# Nanobody designs against ribosomal protein L17

Target, the 50S ribosomal protein L17 from Armatimonas: MRHRIGGRQFGLASDARIALLKGLLRSMIIYKKIETTEARAKEIQPMVEKLVTRAKDDSVHSRRIARAAIGGKSASDEDIVKELFTVIAPNFKDRPGGYTRMAHKSVRRGDGAPVVVLEFVND

Starting nanobody (VHH): QVQLVETGGGLVQTGGSLRLSCKASGRTSSIIDMGWFRQAPGKERDFVAKITIRFGIPTYADSVKGRFTISRDNASNMVYLLMNNLKPEDTAVYYCAAATRYIALLNPEDQFDYWGQGTQVTVSS

Here is the predicted structure of the unmutated complex.
């Protein structure tokens, strides 16, 4: 049975994974450059780029979607949403996609997982 | 390079308060986070609190939540730790630390590149 995923067991793993991904999305907006495993970077890269594309159309609706994606309801999360819409997305208004790049950096000790830098591209 | 200097340590009775200050100098524009760690004699260094410099977003160790407040003044390159309702277990050398990059894979301590000399906080019974 160790290969079977039950609904509750699977749901708990999904909740922890969702929280991790929301944390990485926030960190991308805050720091604009992060180091993480290649697997996680490949997972969040399309999510970050969708956020940027949506943020090009600044509305109450698009800000609500972005706030939900980064998991915030605090005042500090409002500043992060504001950064996405007023600083990050306008830098890419004339670019249809490809807002981030991934560069290999190293392998992690212990398990040898590839480590990459994920960052927003310069104009 | 970044230099960090802590002040404000001292002796205080249980239930008392202290405010620690940390002045950053040098290449301070590269700093993305500042924080506080503490080390009691014979123990490993423990995370206390950190704050993002750009957004002022605080993070606290569970042991200090509700009692300690981290804040920053970007104009003066200062970070503060207001410590209220101090307990004997808060006795330690407190270190200011600064980070210049974010690595999602690391423990909180390993994020920080630059360290101060430390200031002693002693909480008496």
């Amino acid at each position: 049975m160790r290969h079977r995923i039950g609904g509750r067991q699977f749901g708990l793993a999904s909740d922890a994974r969702i929280a991790l991904l929301k944390g990485l999305l926030r960190s991308m907006i805050i720091y604009k450059k992060i180091e993480t495993t290649e697997a996680r970077a490949k997972e969040i890269q399309p999510m970050v780029e969708k956020l940027v594309t949506r943020a090009k159309d600044d509305s109450v609706h698009s800000r609500r979607i972005a706030r939900a994606a980064i998991g915030g309801k605090s005042a500090s999360d409002e500043d992060i949403v504001k950064e996405l819409f007023t600083v990050i997305a306008p830098n890419f208004k004339d670019r249809p996609g490809g807002y981030t790049r991934m560069a290999h950096k190293s392998v992690r000790r212990g398990d040898g997982a590839p480590v990459v830098v994920l960052e927003f591209v310069n104009d | 390079q970044v230099q960090l200097v802590e002040t404000g340590g001292g002796l205080v009775q249980t239930g008392g308060s202290l405010r620690l200050s940390c002045k950053a100098s040098g290449r301070t524009s590269s700093i993305i986070d500042m924080g506080w760690f503490r080390q009691a004699p014979g123990k490993e260094r423990d995370f206390v609190a950190k704050i993002t410099i750009r957004f002022g977003i605080p993070t606290y160790a569970d042991s200090v939540k509700g009692r300690f407040t981290i804040s920053r003044d970007n104009a003066s390159n200062m970070v503060y730790l207001l410590m209220n309702n101090l307990k004997p277990e808060d006795t330690a050398v407190y270190y200011c630390a600064a980070a210049t990059r974010y690595i999602a894979l690391l423990n909180p301590e390993d994020q920080f590149d630059y360290w101060g000399q430390g200031t002693q906080v002693t909480v008496s019974s």

The site combined a helical face of the target, including Ile30, Tyr31, Ile80 and Glu83, with a strand running from Ile34 to Thr37. The binder's CDR1 loop met target Tyr31, its CDR2 lay against the helices, and its CDR3 paired with the strand through backbone hydrogen bonds to target Glu35. Residues were numbered sequentially along each chain, without an antibody numbering scheme.

All structures and effects on binding were computed, not measured. Each design was made from the best sequence up to that point, called the parent sequence.

## 1. Leu105 to Asp

Changing Leu105 to Asp in CDR3 raised the predicted affinity. The leucine had rested against target Thr36, Thr37 and Val115. Aspartate gave up those contacts for a salt bridge with target Arg40, while binder Ala104 picked up contact with Thr36. The charge pair probably offered more than the leucine's packing had, and Asp105 entered the parent sequence.

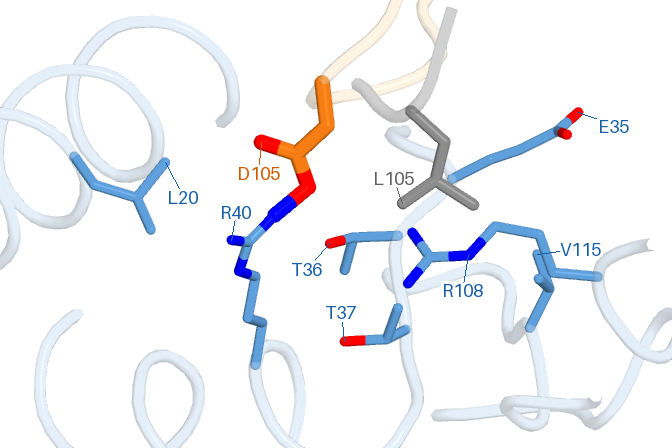
Leu105 to Asp near target Thr36, Thr37, Arg40 and Val115, with the old side chain gray, the new one orange and target residues blue. Here and below, any dashes link polar atoms that lie close in one sampled model; a bond that most other predictions lack is treated as absent in the text.

## 2. Tyr102 to Phe

With Tyr102 changed to Phe in CDR3, the design was predicted to bind about as well as the parent sequence. Both rings lay against target Ser27, Tyr31 and Ile34, and the backbone hydrogen bond to target Glu35 persisted. The hydroxyl therefore seemed to add little. Tyr102 was retained.

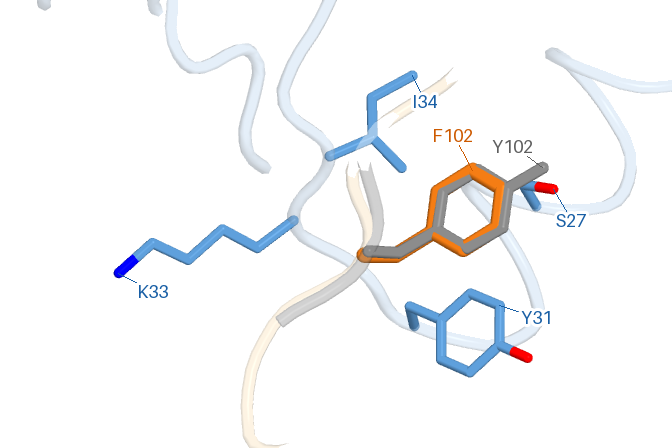
Tyr102 to Phe beside target Ser27, Tyr31 and Ile34.

## 3. Thr52 to Ile

The design carrying Thr52 to Ile in CDR2 was predicted to bind better. Threonine had only grazed target Ile30 and Tyr31, whereas isoleucine settled against both. Isoleucine keeps threonine's branch at the beta carbon but replaces the hydroxyl with a larger, nonpolar group, which plausibly suited these hydrophobic neighbours. The change was carried forward.

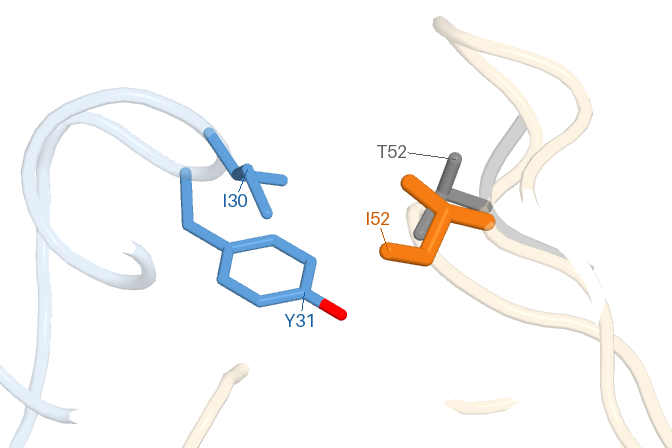
Thr52 to Ile next to target Ile30 and Tyr31.

## 4. Phe55 to Ile

Predicted affinity was essentially unchanged by Phe55 to Ile in CDR2. The ring had spanned target Ile30, Asp79 and Glu83, but isoleucine reached only Ile30, and binder Ile57 lost touch with target Ile80. Meanwhile, binder Arg54 gained hydrogen bonds to the target backbone at Ile29 and Ile30 and packing against target Lys32, which may have offset the losses. The parent sequence kept Phe55.

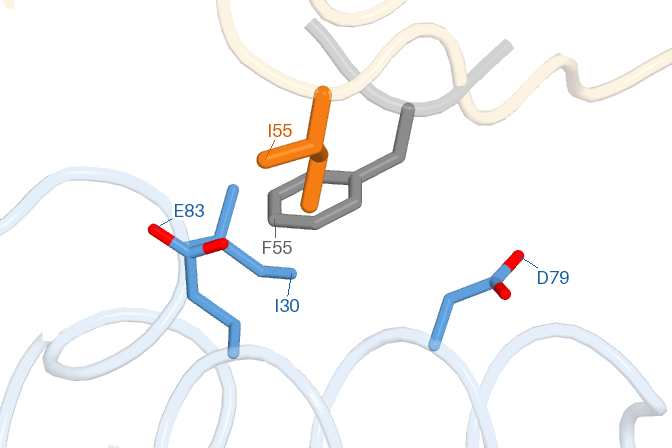
Phe55 to Ile with target Ile30, Asp79 and Glu83.

## 5. Ile32 to Phe

In CDR1, Ile32 to Phe lowered the predicted affinity. Either side chain touched target Tyr31, but with phenylalanine present, binder Ile52 no longer did. The larger ring may have disturbed the packing around that tyrosine, and a new hydrogen bond from binder Tyr102 to target Ser27 apparently did not compensate. The change was dropped.

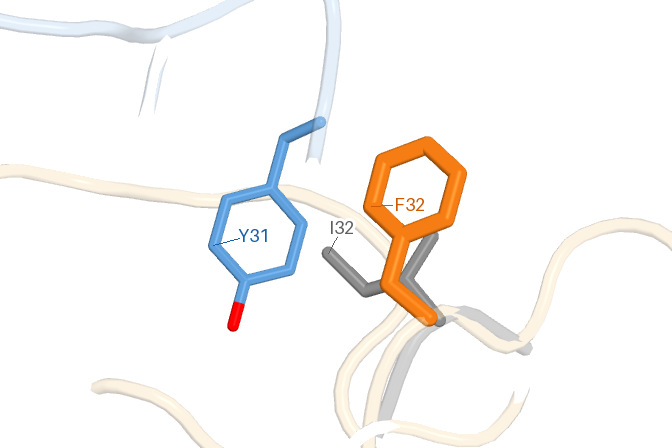
Ile32 to Phe beside target Tyr31.

## 6. Arg54 to Lys

Changing Arg54 to Lys in CDR2 left predicted affinity about where it had been. Like arginine, lysine formed a salt bridge with target Glu83 while sitting near the positive charge of target Lys32. The swap thus appeared to preserve both an attraction and a repulsion. Arg54 stayed in the parent sequence.

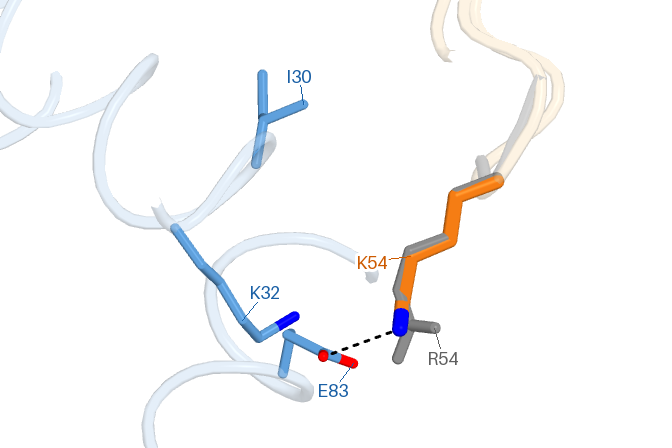
Arg54 to Lys near target Ile30, Lys32 and Glu83.

## 7. Ile52 to Trp

With Ile52 changed to Trp, the nanobody was predicted to bind far worse. Tryptophan kept contact with target Ile30 but exchanged Tyr31 for Ile80. Its CDR2 neighbours also changed partners: binder Phe55 lost target Asp79, and binder Ile57 traded target Ile80 for Asp79. The indole was probably too bulky for the space that isoleucine had filled, and it was not kept.

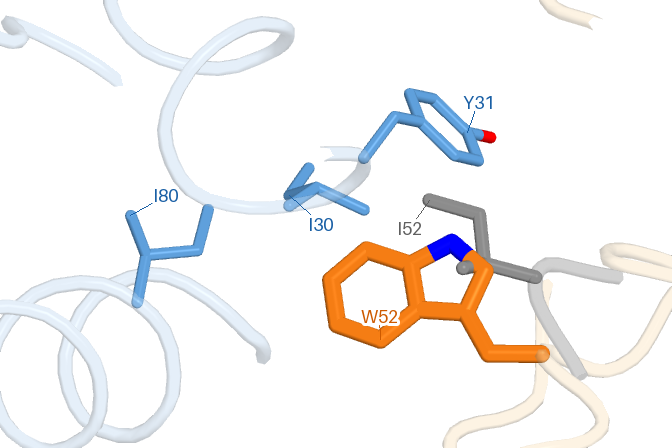
Ile52 to Trp among target Ile30, Tyr31 and Ile80.

## 8. Ile52 to Leu

Predicted affinity was lower after changing Ile52 to Leu. Both isomers touched target Ile30 and Tyr31, so the contacts did not explain the difference. One possibility was shape, since leucine branches a carbon farther from the backbone and may have fitted less snugly. Ile52 remained.

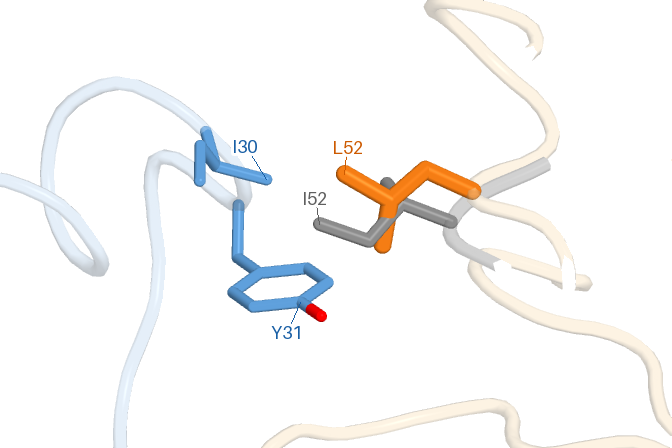
Ile52 to Leu against target Ile30 and Tyr31.

## 9. Arg54 to Lys, Phe55 to Leu and Ile103 to Leu

This design combined Arg54 to Lys and Phe55 to Leu in CDR2 with Ile103 to Leu in CDR3, and it was predicted to bind worse. Lys54 kept arginine's charged neighbours, Leu103 still lay on target Glu35, and binder Tyr102 gained a hydrogen bond to target Ser27. Leu55 held target Ile30 but lost Asp79 and Glu83.

Isoleucine at position 55 had lost the same contacts without a predicted penalty, although Arg54 had then made new ones. The lack of that compensation may have mattered, but no single change could be blamed. None was carried forward.

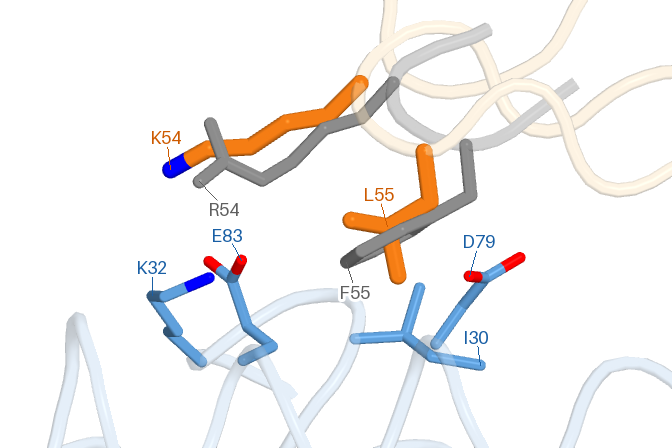
Arg54 to Lys and Phe55 to Leu with target Ile30, Lys32, Asp79 and Glu83.

## 10. Ile103 to Val

Ile103 to Val made no appreciable difference to predicted affinity. Valine leaned on target Glu35 as isoleucine had, suggesting that the extra carbon contributed little. Both residues are beta-branched, a shape that suits an extended backbone beside a strand. The parent sequence was left as it stood.

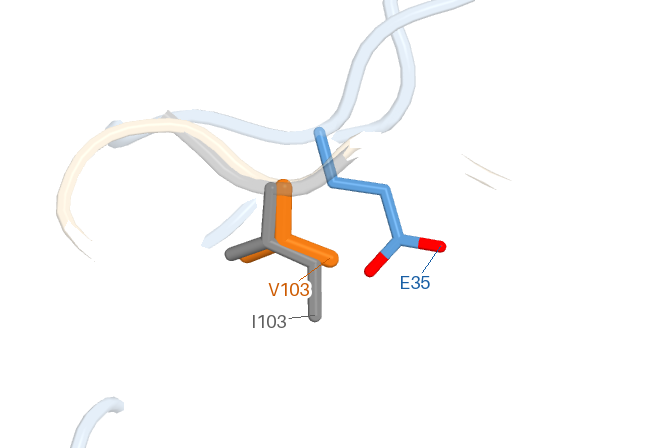
Ile103 to Val alongside target Glu35.

## 11. Arg54 to Phe, Ile103 to Thr and Asp105 to Tyr

Together, Arg54 to Phe, Ile103 to Thr and Asp105 to Tyr gave a higher predicted affinity. Phe54 replaced the salt bridge to target Glu83 with packing and removed a positive charge from beside target Lys32. Thr103 stayed against target Glu35 and added a hydrogen bond to it. Tyr105 gave up the salt bridge with target Arg40 and spread over Thr36, Thr37, Arg108 and Val115.

Elsewhere, binder Phe55 reached target Ile80, while binder Arg101 came near the like charge of target Lys105. Broader packing, the added hydrogen bond and relief of repulsion at position 54 could each have helped, but their effects were not separated. All three changes entered the parent sequence.

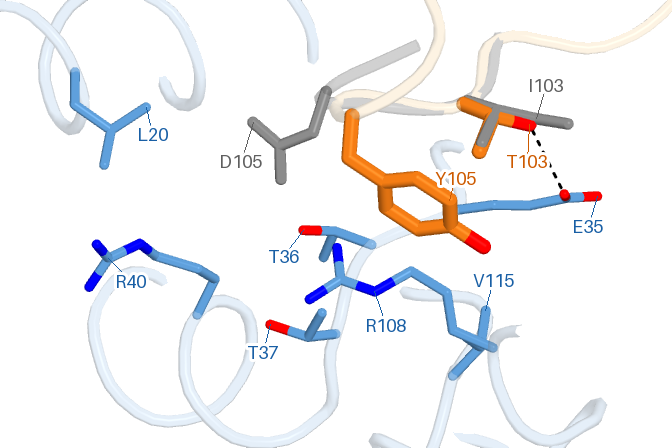
Asp105 to Tyr and Ile103 to Thr with target Glu35, Thr36, Thr37, Arg40, Arg108 and Val115.

## 12. Phe54 to Val, Ala104 to Pro and Tyr105 to Ile

A design with Phe54 to Val, Ala104 to Pro and Tyr105 to Ile was predicted to bind much worse. Val54 lost target Glu83 and found no lasting partner. Pro104 touched target Leu24 but lost alanine's backbone hydrogen bond with Glu35, consistent with proline having no amide hydrogen to donate. Ile105 kept target Arg108 and Val115 but not Thr36 or Thr37. Any of these losses could have contributed, and the design was set aside.

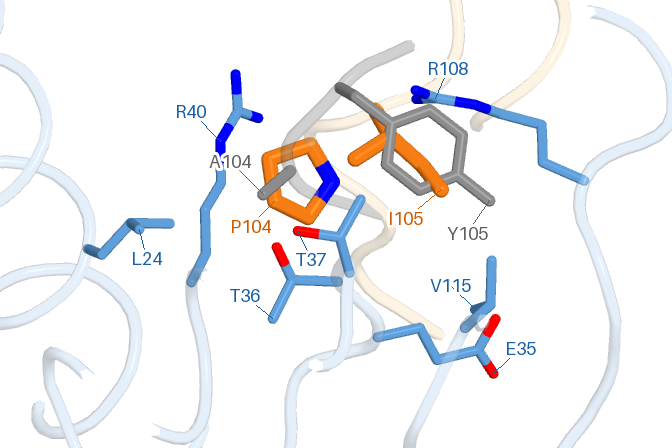
Tyr105 to Ile and Ala104 to Pro near target Leu24, Glu35, Thr36, Thr37, Arg108 and Val115.

## 13. Ile52 to Val

After changing Ile52 to Val, predicted affinity was about the same. The shorter side chain still reached target Ile30 and Tyr31. Taken with the results for threonine, leucine and tryptophan, this suggested a preference for a residue that was both nonpolar and beta-branched. The parent sequence retained Ile52.

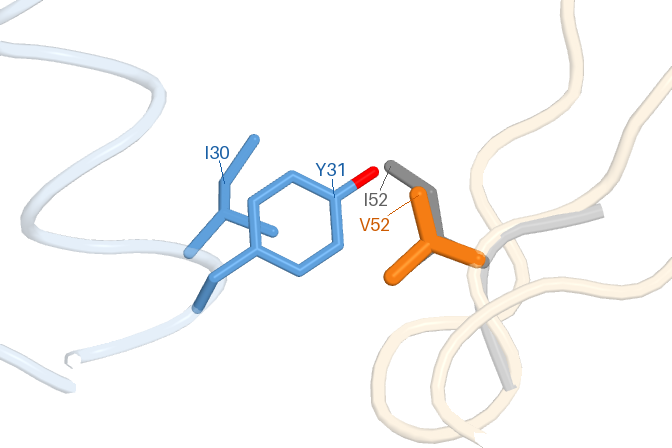
Ile52 to Val beside target Ile30 and Tyr31.

## 14. Ile32 to Phe

Ile32 to Phe, now made in the parent sequence from design 11, gave a far lower predicted affinity. Contact with target Tyr31 again persisted. In CDR3, Arg101 gained a salt bridge with target Glu35 and Tyr102 a hydrogen bond to target Ser27, while Tyr105 lost target Thr37. These shifts did not readily explain so large a drop, but phenylalanine had now fared poorly in two backgrounds. Ile32 was kept.

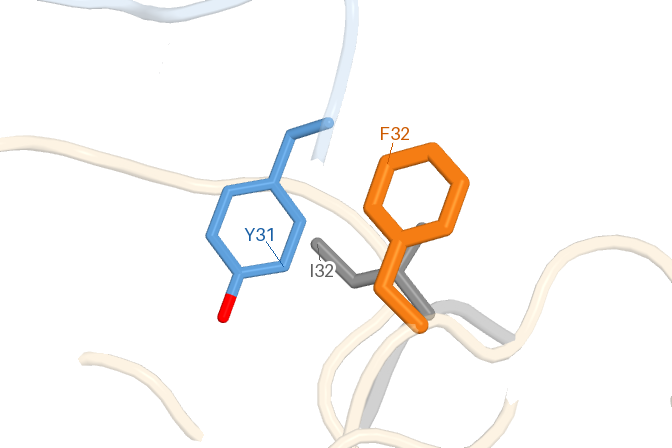
Ile32 to Phe next to target Tyr31.

## 15. Phe55 to Trp

The nanobody was predicted to bind worse with Phe55 changed to Trp. Tryptophan covered the same target residues, Ile30, Asp79, Ile80 and Glu83, and added a hydrogen bond to the Ile30 backbone. However, binder Phe54 lost its contact with Glu83, so the larger ring may have been accommodated at its neighbour's expense. The change was not adopted.

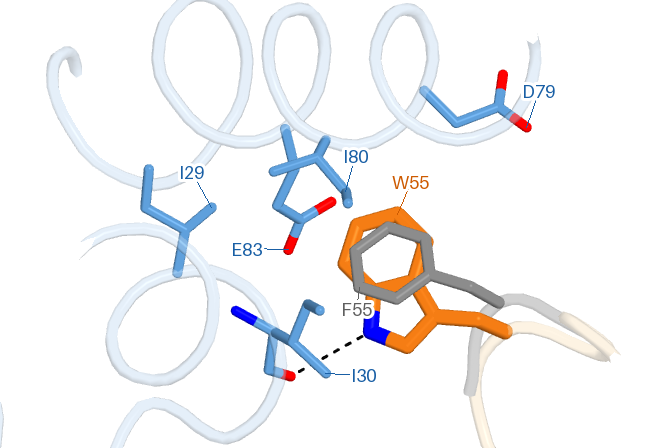
Phe55 to Trp among target Ile29, Ile30, Asp79, Ile80 and Glu83.

## 16. Tyr105 to Pro

Changing Tyr105 to Pro sharply lowered the predicted affinity. Tyrosine had covered target Thr36, Thr37, Arg108 and Val115, whereas proline made no persistent contact. Target Glu35 also lost its hydrogen bond from binder Thr103 and its backbone pairing with binder Ala104. Proline's constrained backbone probably pulled this stretch of CDR3 out of line with the strand. Tyr105 stayed.

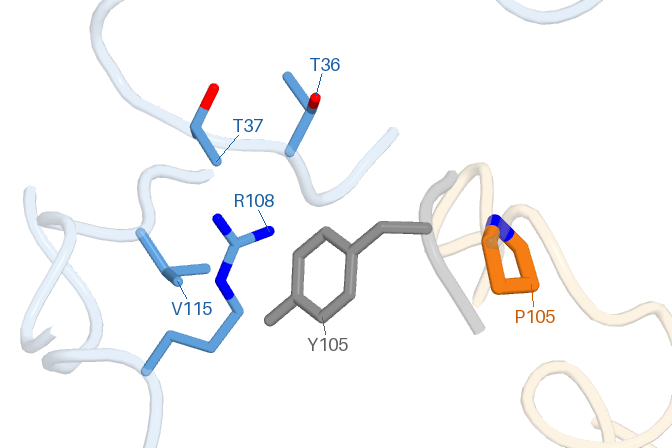
Tyr105 to Pro with target Thr36, Thr37, Arg108 and Val115.

## 17. Ile32 to Phe, Asp33 to Tyr and Phe55 to Trp

Combining Ile32 to Phe and Asp33 to Tyr in CDR1 with Phe55 to Trp in CDR2 gave a design predicted to bind far worse. It could not be placed reliably on the target, so its contacts were unknown. In the parent sequence, Ile32 and Asp33 had both touched target Tyr31, Asp33 also through a hydrogen bond, and Phe55 had lain across the helices. The changes at 32 and 55 had each been unfavorable alone, leaving the effect of Tyr33 unresolved. None was kept.

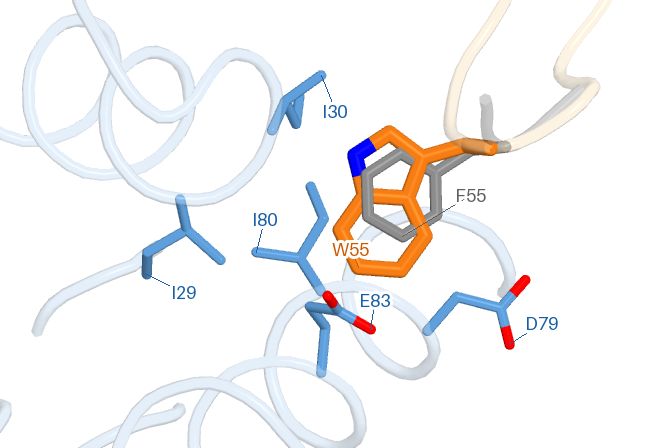
Phe55 to Trp with target Ile29, Ile30, Asp79, Ile80 and Glu83.

## The resulting sequence

Design 11 was the best overall and was predicted to bind far better than the starting nanobody, with a confidently modelled interface. It differed from the start by Thr52 to Ile, Arg54 to Phe, Ile103 to Thr and Leu105 to Tyr.

Its sequence: QVQLVETGGGLVQTGGSLRLSCKASGRTSSIIDMGWFRQAPGKERDFVAKIIIFFGIPTYADSVKGRFTISRDNASNMVYLLMNNLKPEDTAVYYCAAATRYTAYLNPEDQFDYWGQGTQVTVSS

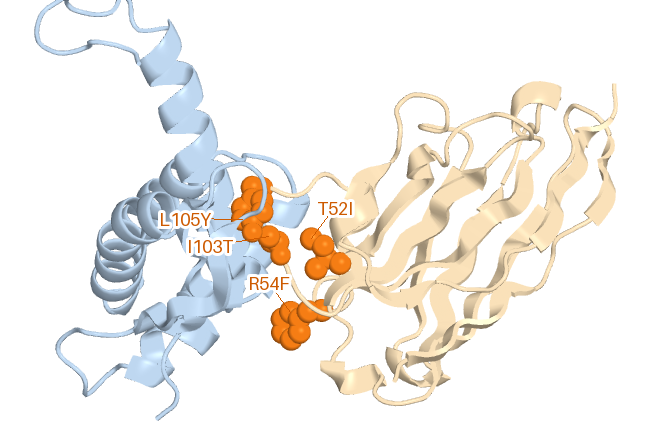
The whole final complex, with the target pale blue, the binder pale orange and side chains that differ from the start as orange spheres.

## What this target wants from a binder

On the helical face, the predictions favored closely fitted nonpolar side chains around target Ile30 and Tyr31. Binder position 52 did best with Ile or Val, and position 32 preferred Ile to Phe, beside an Asp33 that hydrogen-bonded to target Tyr31. Position 55 suited Phe, although Ile was tolerated next to Arg54. The best design had Phe at 54, a change never tested alone.

Along the strand, the predictions favored a CDR3 whose backbone paired with target Glu35 at binder positions 102 and 104. Tyr or Phe served at 102, and beta-branched residues at 103. Position 105 offered two routes: Asp pairing with target Arg40, or, alongside Phe54 and Thr103, Tyr covering target Thr36, Thr37, Arg108 and Val115.

The predictions argued against Phe at binder position 32, Leu or Trp at 52, Trp at 55, and proline at 105 and probably 104. An added hydrogen bond or salt bridge did not ensure higher predicted affinity, and preserving the fit of neighbouring residues often seemed to matter more.